# Substitutions in a nanobody against S100-A15A

The target is protein S100-A15A from Gorilla gorilla gorilla: MTDTPVEESLFQIIHCFHQYAARQGDMETLSLQELQALLMDNMPRFMDSLGQKEPYYVTELFQATDKNRDNQICFDEFLYILGKLVKDYHLQYHRQLCARYCAQHSLY

The starting nanobody, numbered sequentially along its chain: EVQLVESGGGLVQPGRSLTLSCAASGFTVEENWVGWYRQAPGKQRELVAAILREFISYADSVKGRFTISRDNAKNSIYLQMNSLRPEDTALYYCAAVILPSMRSYWGQGTQVTVSS

The predicted pose of the binder on its target:
Amino acid sequence: MTDTPVEESLFQIIHCFHQYAARQGDMETLSLQELQALLMDNMPRFMDSLGQKEPYYVTELFQATDKNRDNQICFDEFLYILGKLVKDYHLQYHRQLCARYCAQHSLY
Amino acid sequence: EVQLVESGGGLVQPGRSLTLSCAASGFTVEENWVGWYRQAPGKQRELVAAILREFISYADSVKGRFTISRDNAKNSIYLQMNSLRPEDTALYYCAAVILPSMRSYWGQGTQVTVSS
């Protein structure tokens, strides 16, 4: 059975999570430090784009998702963080596109 | 019902090679995250190598010396350890994360001792 490109991407995300979660012996959760390393090593463009405007973005998002306050997040919480990161990156592009459209139409 | 059984550990001289084996049952190594951990006395357990699908990763300390491989027909994974150093002395564990549940399982470990 051959994975689709989307399926391969999802498996790569799963692999990446466990690669970093396992550094301190617990394969099922990430610390803030492990999450930061994961994002900087694997998503530097997203981090550069978002971090220049919100320097505590990841730390605040981690703290908001670490509901039991044990400095660990599970895979579900990691997926939420990734979704938020992708959404905020996409919304930056969308807002830029809307600004260009509004500027072009204001000339009319 | 999930079992991971390591073998192949032993006492070896520095610079030599050793191959660890892990036989899995109750799940397929082809479909799941599997890897090798090690724990030296007085230290925390650390990831050595892992494989999921075509994605392979290694700890920096073993890159270029160790190779993880998978034999789907035997439902087993292997760790080829070359150029062994005294710092590689540890109890080596096979581990798996079963998808989609994300449940983790550990073998009982096999001892590798690198000493002159």

All structures and effects described here come from a predictive model, not from measurement, and real binding may differ.

## CDR2 and CDR3 contacts

What does Glu54Arg/Met102Trp do, given that binder Glu54 has no lasting contact and Met102 rests against target Ile14 and Phe75?

Predicted affinity is slightly higher, and this mutant becomes the parent sequence. Arg54 forms a salt bridge with target Glu8, while Trp102 keeps the methionine's partners and adds target His18. Either the complementary charge or the broader ring could be responsible.

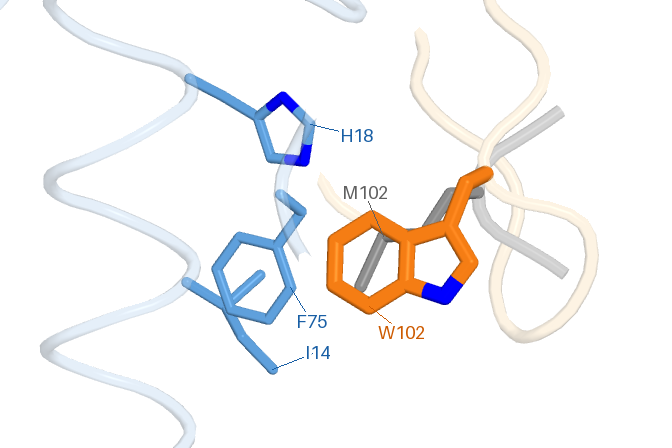
Met102Trp beside target Ile14, His18 and Phe75, with the old side chain in gray, the new one in orange and target residues in blue. Throughout, dashed lines are the polar contacts of just the one model drawn; a bond that most other predictions lack is treated as absent in the text.

Binder Ser104 touches target Met27 and hydrogen bonds to Glu28. How does Ser104Gly fare?

It is predicted to be neutral and is not kept. Gly104 retains only the backbone hydrogen bond to target Glu28, which suggests that the serine side chain contributes little.

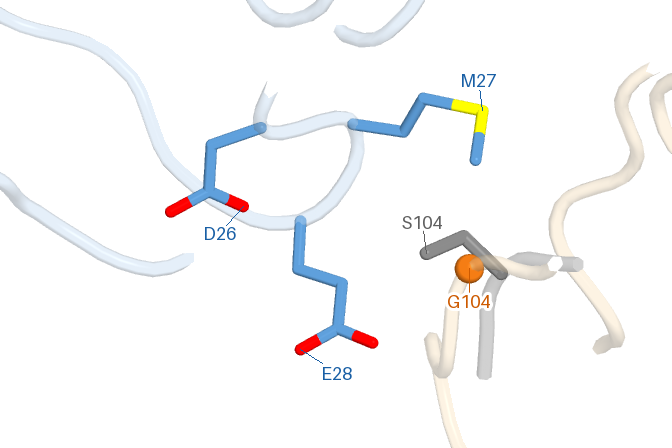
Ser104Gly with target Asp26, Met27 and Glu28.

What about Arg53Ile/Arg103Asn, where binder Arg53 forms a salt bridge with target Asp3 and leans on Phe11, and Arg103 grazes target Glu28?

The pair is expected to reduce affinity greatly, so the parent sequence stays. The nanobody can no longer be placed reliably on the target. Losing the salt bridge is a plausible cause, but neither substitution is tested alone.

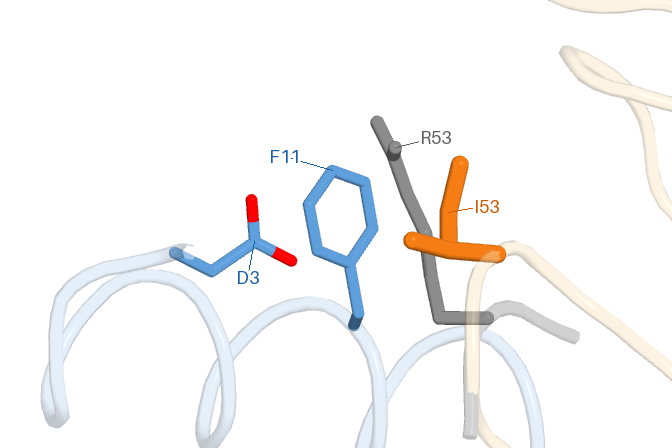
Arg53Ile with target Asp3 and Phe11.

## Around target His15 and His18

Binder Trp33 hydrogen bonds to target His15 and lies against His18 and Met27, while Ser104 meets target Met27 and Glu28. What follows from Trp33Thr/Ser104Gly?

This mutant is computed to be favorable and becomes the parent sequence. Thr33 touches and hydrogen bonds to target His18, and Gly104 keeps the backbone bond to target Glu28. Since Ser104Gly alone is neutral, the gain probably comes from Thr33, whose small polar side chain may fit more easily beside the histidine.

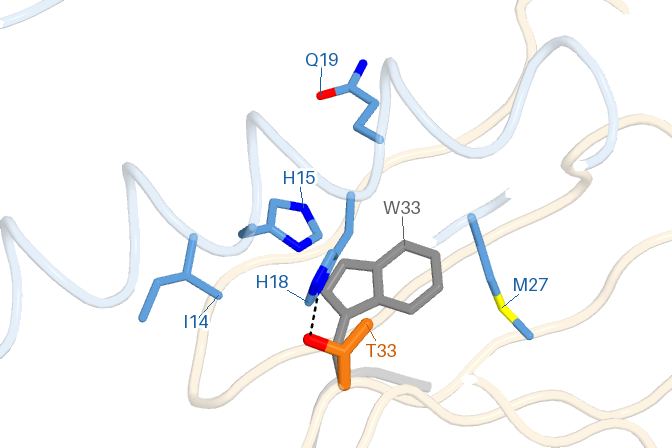
Trp33Thr among target His15, His18 and Met27.

How does Phe55Ile/Ser57Thr compare, when binder Phe55 covers target Glu8, Phe11, Gln12 and His15, and Ser57 hydrogen bonds to target His15 and touches Gln19?

Predicted affinity is lower, and the mutant is dropped. Thr57 adds a hydrogen bond to target Gln19, but Ile55 no longer reaches target Glu8, and several binder residues lose touch with target Met27. A flat ring may cover this helix better than a branched chain, though the threonine could share the blame.

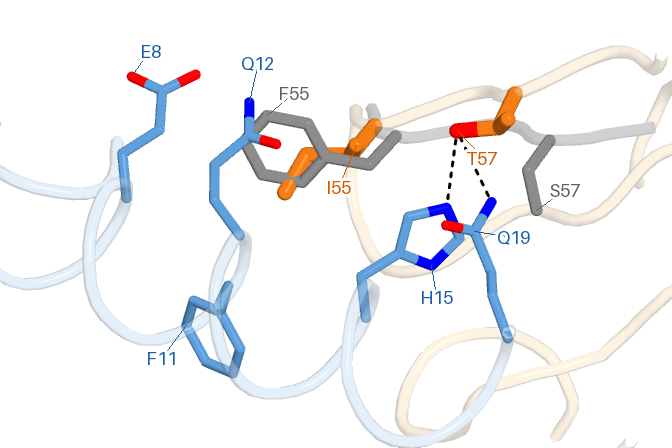
Phe55Ile/Ser57Thr along target Glu8, Phe11, Gln12, His15 and Gln19.

Binder Val97 sits against target His18 and Met27. Does Val97His make a difference?

Predicted affinity is about the same, and the parent sequence stands. His97 only brushes target His18, Met27 and Glu28. Target His18 trades its hydrogen bond with binder Thr33 for one with Tyr37, and other framework contacts shift, so gains and losses may cancel.

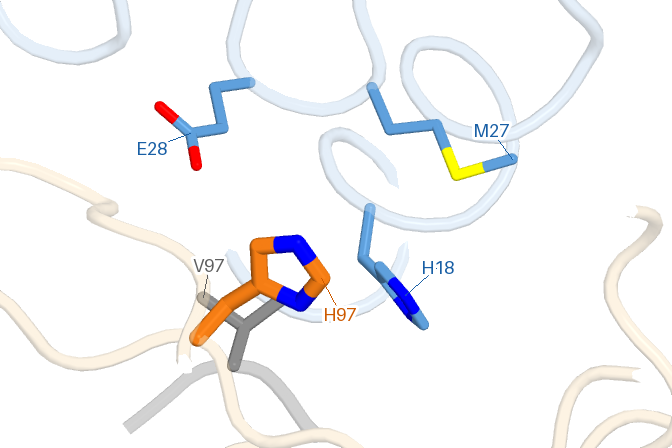
Val97His near target His18, Met27 and Glu28.

What happens with Thr33Arg/Trp102Met, given that binder Thr33 hydrogen bonds to target His18 and Trp102 contacts target Ile14, His18 and Phe75?

The combination is predicted to be neutral and is not carried forward. Arg33 hydrogen bonds to target His15 and still touches His18, while Met102 meets the same partners as the tryptophan. Both positions seem to have some latitude, unless one substitution offsets the other.

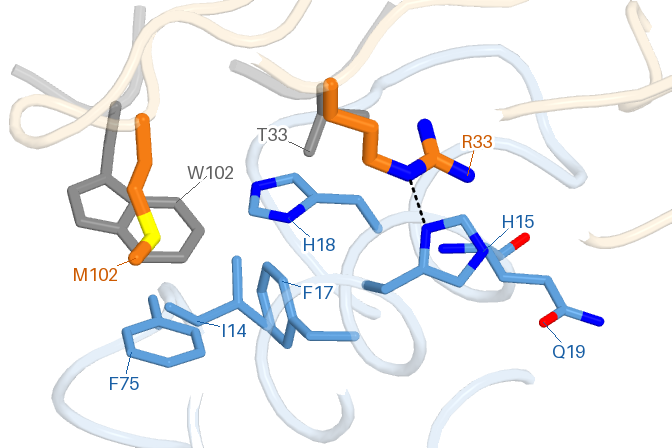
Thr33Arg/Trp102Met with target Ile14, His15, His18 and Phe75.

Binder Glu31 has no stable partner, and Val97 contacts target His18 and Met27. What is the effect of Glu31Leu/Val97His?

It is expected to enhance affinity, and both substitutions enter the parent sequence. Leu31 lightly touches target Phe11, and His97 rests on target His18. As with Val97His alone, binder Tyr37 and Leu47 engage target His18, and binder Arg45 reaches target Met27. That single mutant is neutral, which points to Leu31, alone or together with His97. A nonpolar residue may suit the neighborhood of target Phe11, but so faint a contact hardly explains the gain.

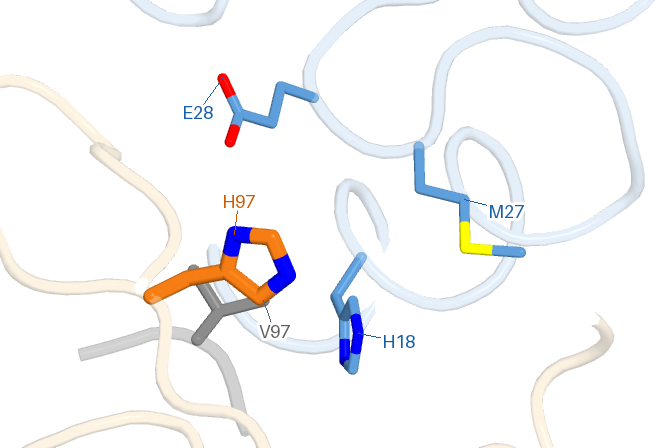
Val97His, from Glu31Leu/Val97His, with target His18, Met27 and Glu28.

## The loops facing target Asp3, Phe11 and Phe75

What does Arg53Ile/Ser57His do, with binder Arg53 engaging target Asp3 and Phe11, and Ser57 engaging target His15 and Gln19?

It is predicted to be strongly deleterious and is discarded. No dependable binding arrangement emerges. Isoleucine cannot form a salt bridge, and histidine may crowd the serine's site. Both mutants carrying Arg53Ile fare badly, which casts suspicion on that substitution without isolating it.

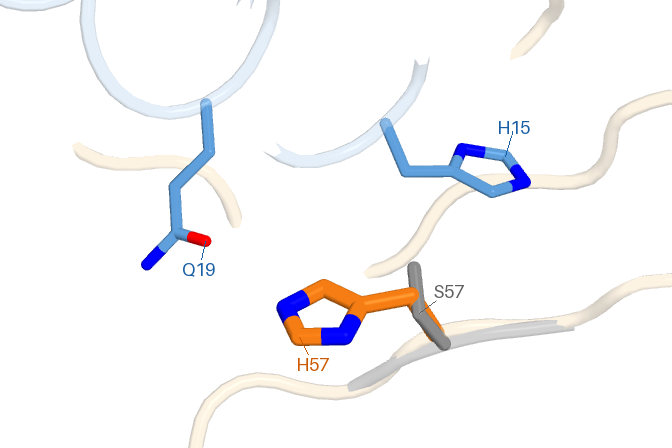
Ser57His near target His15 and Gln19, with the old binder overlaid on the new pose.

And Arg53Lys/Trp102Met, where binder Arg53 meets target Asp3 and Phe11, and Trp102 now spans target Ile14, Phe17, His18, Glu28 and Phe75?

This pair is computed to be unfavorable, leaving the parent sequence in place. Lys53 preserves both of the arginine's contacts, including the salt bridge, but Met102 misses target Phe17 and Glu28, and the recently gained framework contacts disappear. Tryptophan may matter more now that it reaches further, or lysine may be an imperfect stand-in for arginine.

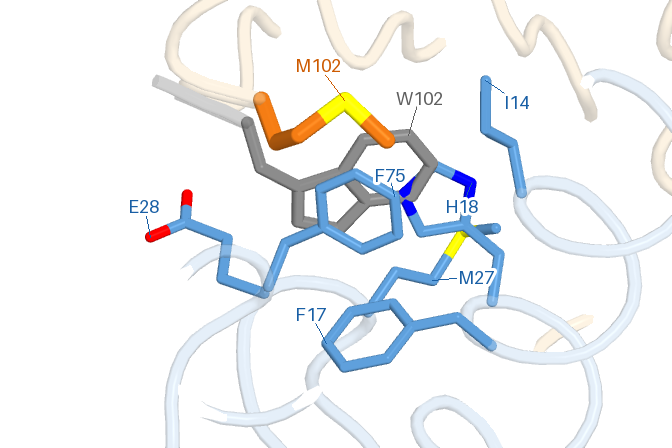
Trp102Met among target Ile14, Phe17, His18, Glu28 and Phe75.

Binder Pro100 skims target Phe75 and Asp76, and Trp102 fills the site between target Ile14, His18 and Phe75. How does Pro100Lys/Trp102Phe turn out?

Predicted affinity is far lower, and the mutant is rejected. Lys100 finds no steady partner, and Phe102 makes only glancing contact with target Glu28 and Phe75. Phenylalanine may lack both tryptophan's breadth and methionine's flexibility, while removing proline may loosen the loop.

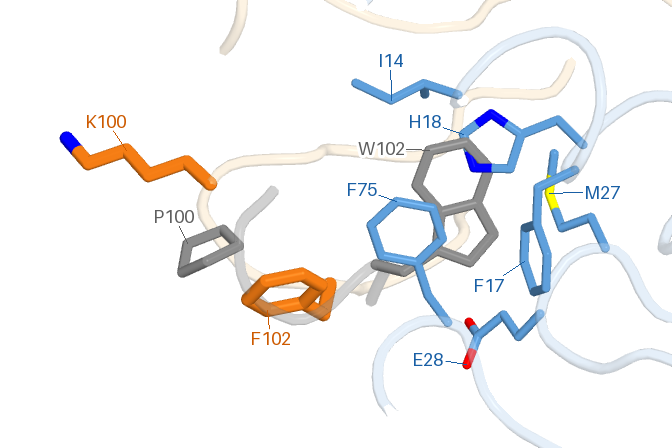
Pro100Lys/Trp102Phe with target Ile14, Phe17, His18, Glu28 and Phe75.

What comes of Leu52Ser/Phe55Tyr, when binder Leu52 nestles against target Phe11, Ile14 and His15, and Phe55 lies over target Glu8, Phe11, Gln12 and His15?

The pair is expected to reduce affinity sharply and is not kept. The binder's placement is too uncertain to assign contacts. Both substitutions bring hydroxyl groups to a largely nonpolar contact, and serine also removes bulk, so poorer hydrophobic packing is a likely explanation.

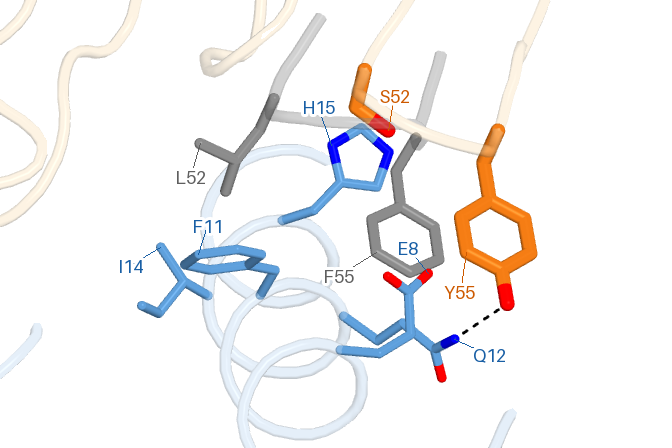
Leu52Ser/Phe55Tyr beside target Glu8, Phe11, Gln12, Ile14 and His15.

Binder Ala50 just reaches target His15 and His18, while Arg53 pairs with target Asp3 and touches Phe11. What does Ala50Asn/Arg53Asn change?

It is computed to be highly unfavorable, so the parent sequence is retained. Asn53 still touches target Phe11 but offers Asp3 a hydrogen bond in place of the salt bridge. Asn50 makes only marginal contacts, and some framework contacts with target His18 and Met27 are lost. The missing positive charge may again matter, although Asn50 could also disturb the fit.

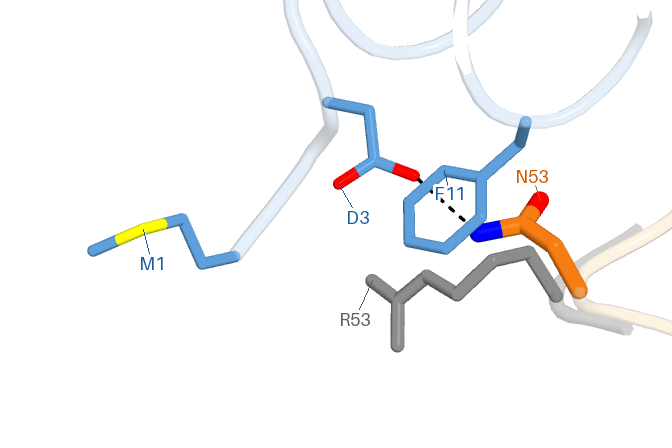
Arg53Asn with target Met1, Asp3 and Phe11.

## The edge of the CDR3 contact

What about Ile98Leu, at a binder position with no persistent target contact?

It is predicted to be slightly beneficial and is kept. Leu98 has no steady partner either, so the contacts do not explain the difference.

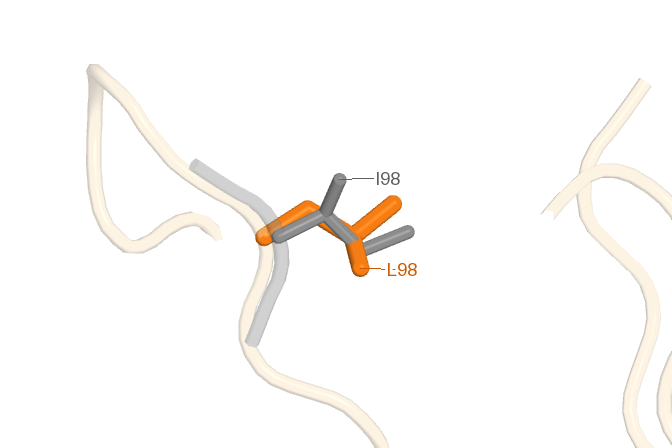
Ile98Leu, with no target residue close enough to be drawn.

## The whole interface

Which design is best overall?

It carries Glu31Leu/Trp33Thr/Glu54Arg/Val97His/Ile98Leu/Met102Trp/Ser104Gly. Its predicted affinity is far higher than that of the starting nanobody, and its interface is modelled with moderate confidence.

Its sequence is: EVQLVESGGGLVQPGRSLTLSCAASGFTVELNTVGWYRQAPGKQRELVAAILRRFISYADSVKGRFTISRDNAKNSIYLQMNSLRPEDTALYYCAAHLLPSWRGYWGQGTQVTVSS

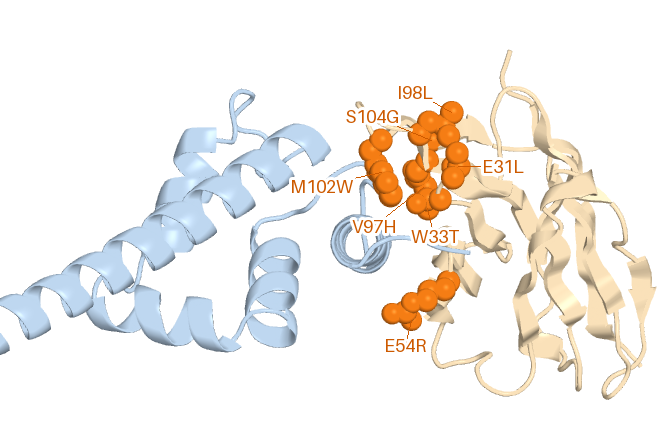
The final complex, with the target in pale blue, the binder in pale orange and side chains that differ from the start as orange spheres.

What does this target want from a binder?

In CDR2, the predictions favor nonpolar Leu52 and Phe55 against target Phe11 and His15, with small, polar Ser57 hydrogen bonding to that histidine. They also favor positive charges opposite the target's acidic residues: binder Arg53 at Asp3 and, less certainly, Arg54 at Glu8.

In CDR3, broad Trp102 best covers the target patch of Ile14, Phe17, His18 and Phe75, while position 104 appears to need only its backbone. Binder Thr33, Tyr37, Leu47 and His97 surround target His18, and framework Tyr37, Arg45 and Trp106 contact target Met27. Binder positions 33 and 97 accept more than one kind of side chain, and leucine is favored over glutamate at 31 alongside His97.

The predictions argue against an uncharged residue at binder position 53, more polar residues at 52 and 55, and the pairs Pro100Lys/Trp102Phe, Phe55Ile/Ser57Thr and Arg53Lys/Trp102Met. Each of these cautions rests on double mutants, so the share of any one substitution remains uncertain.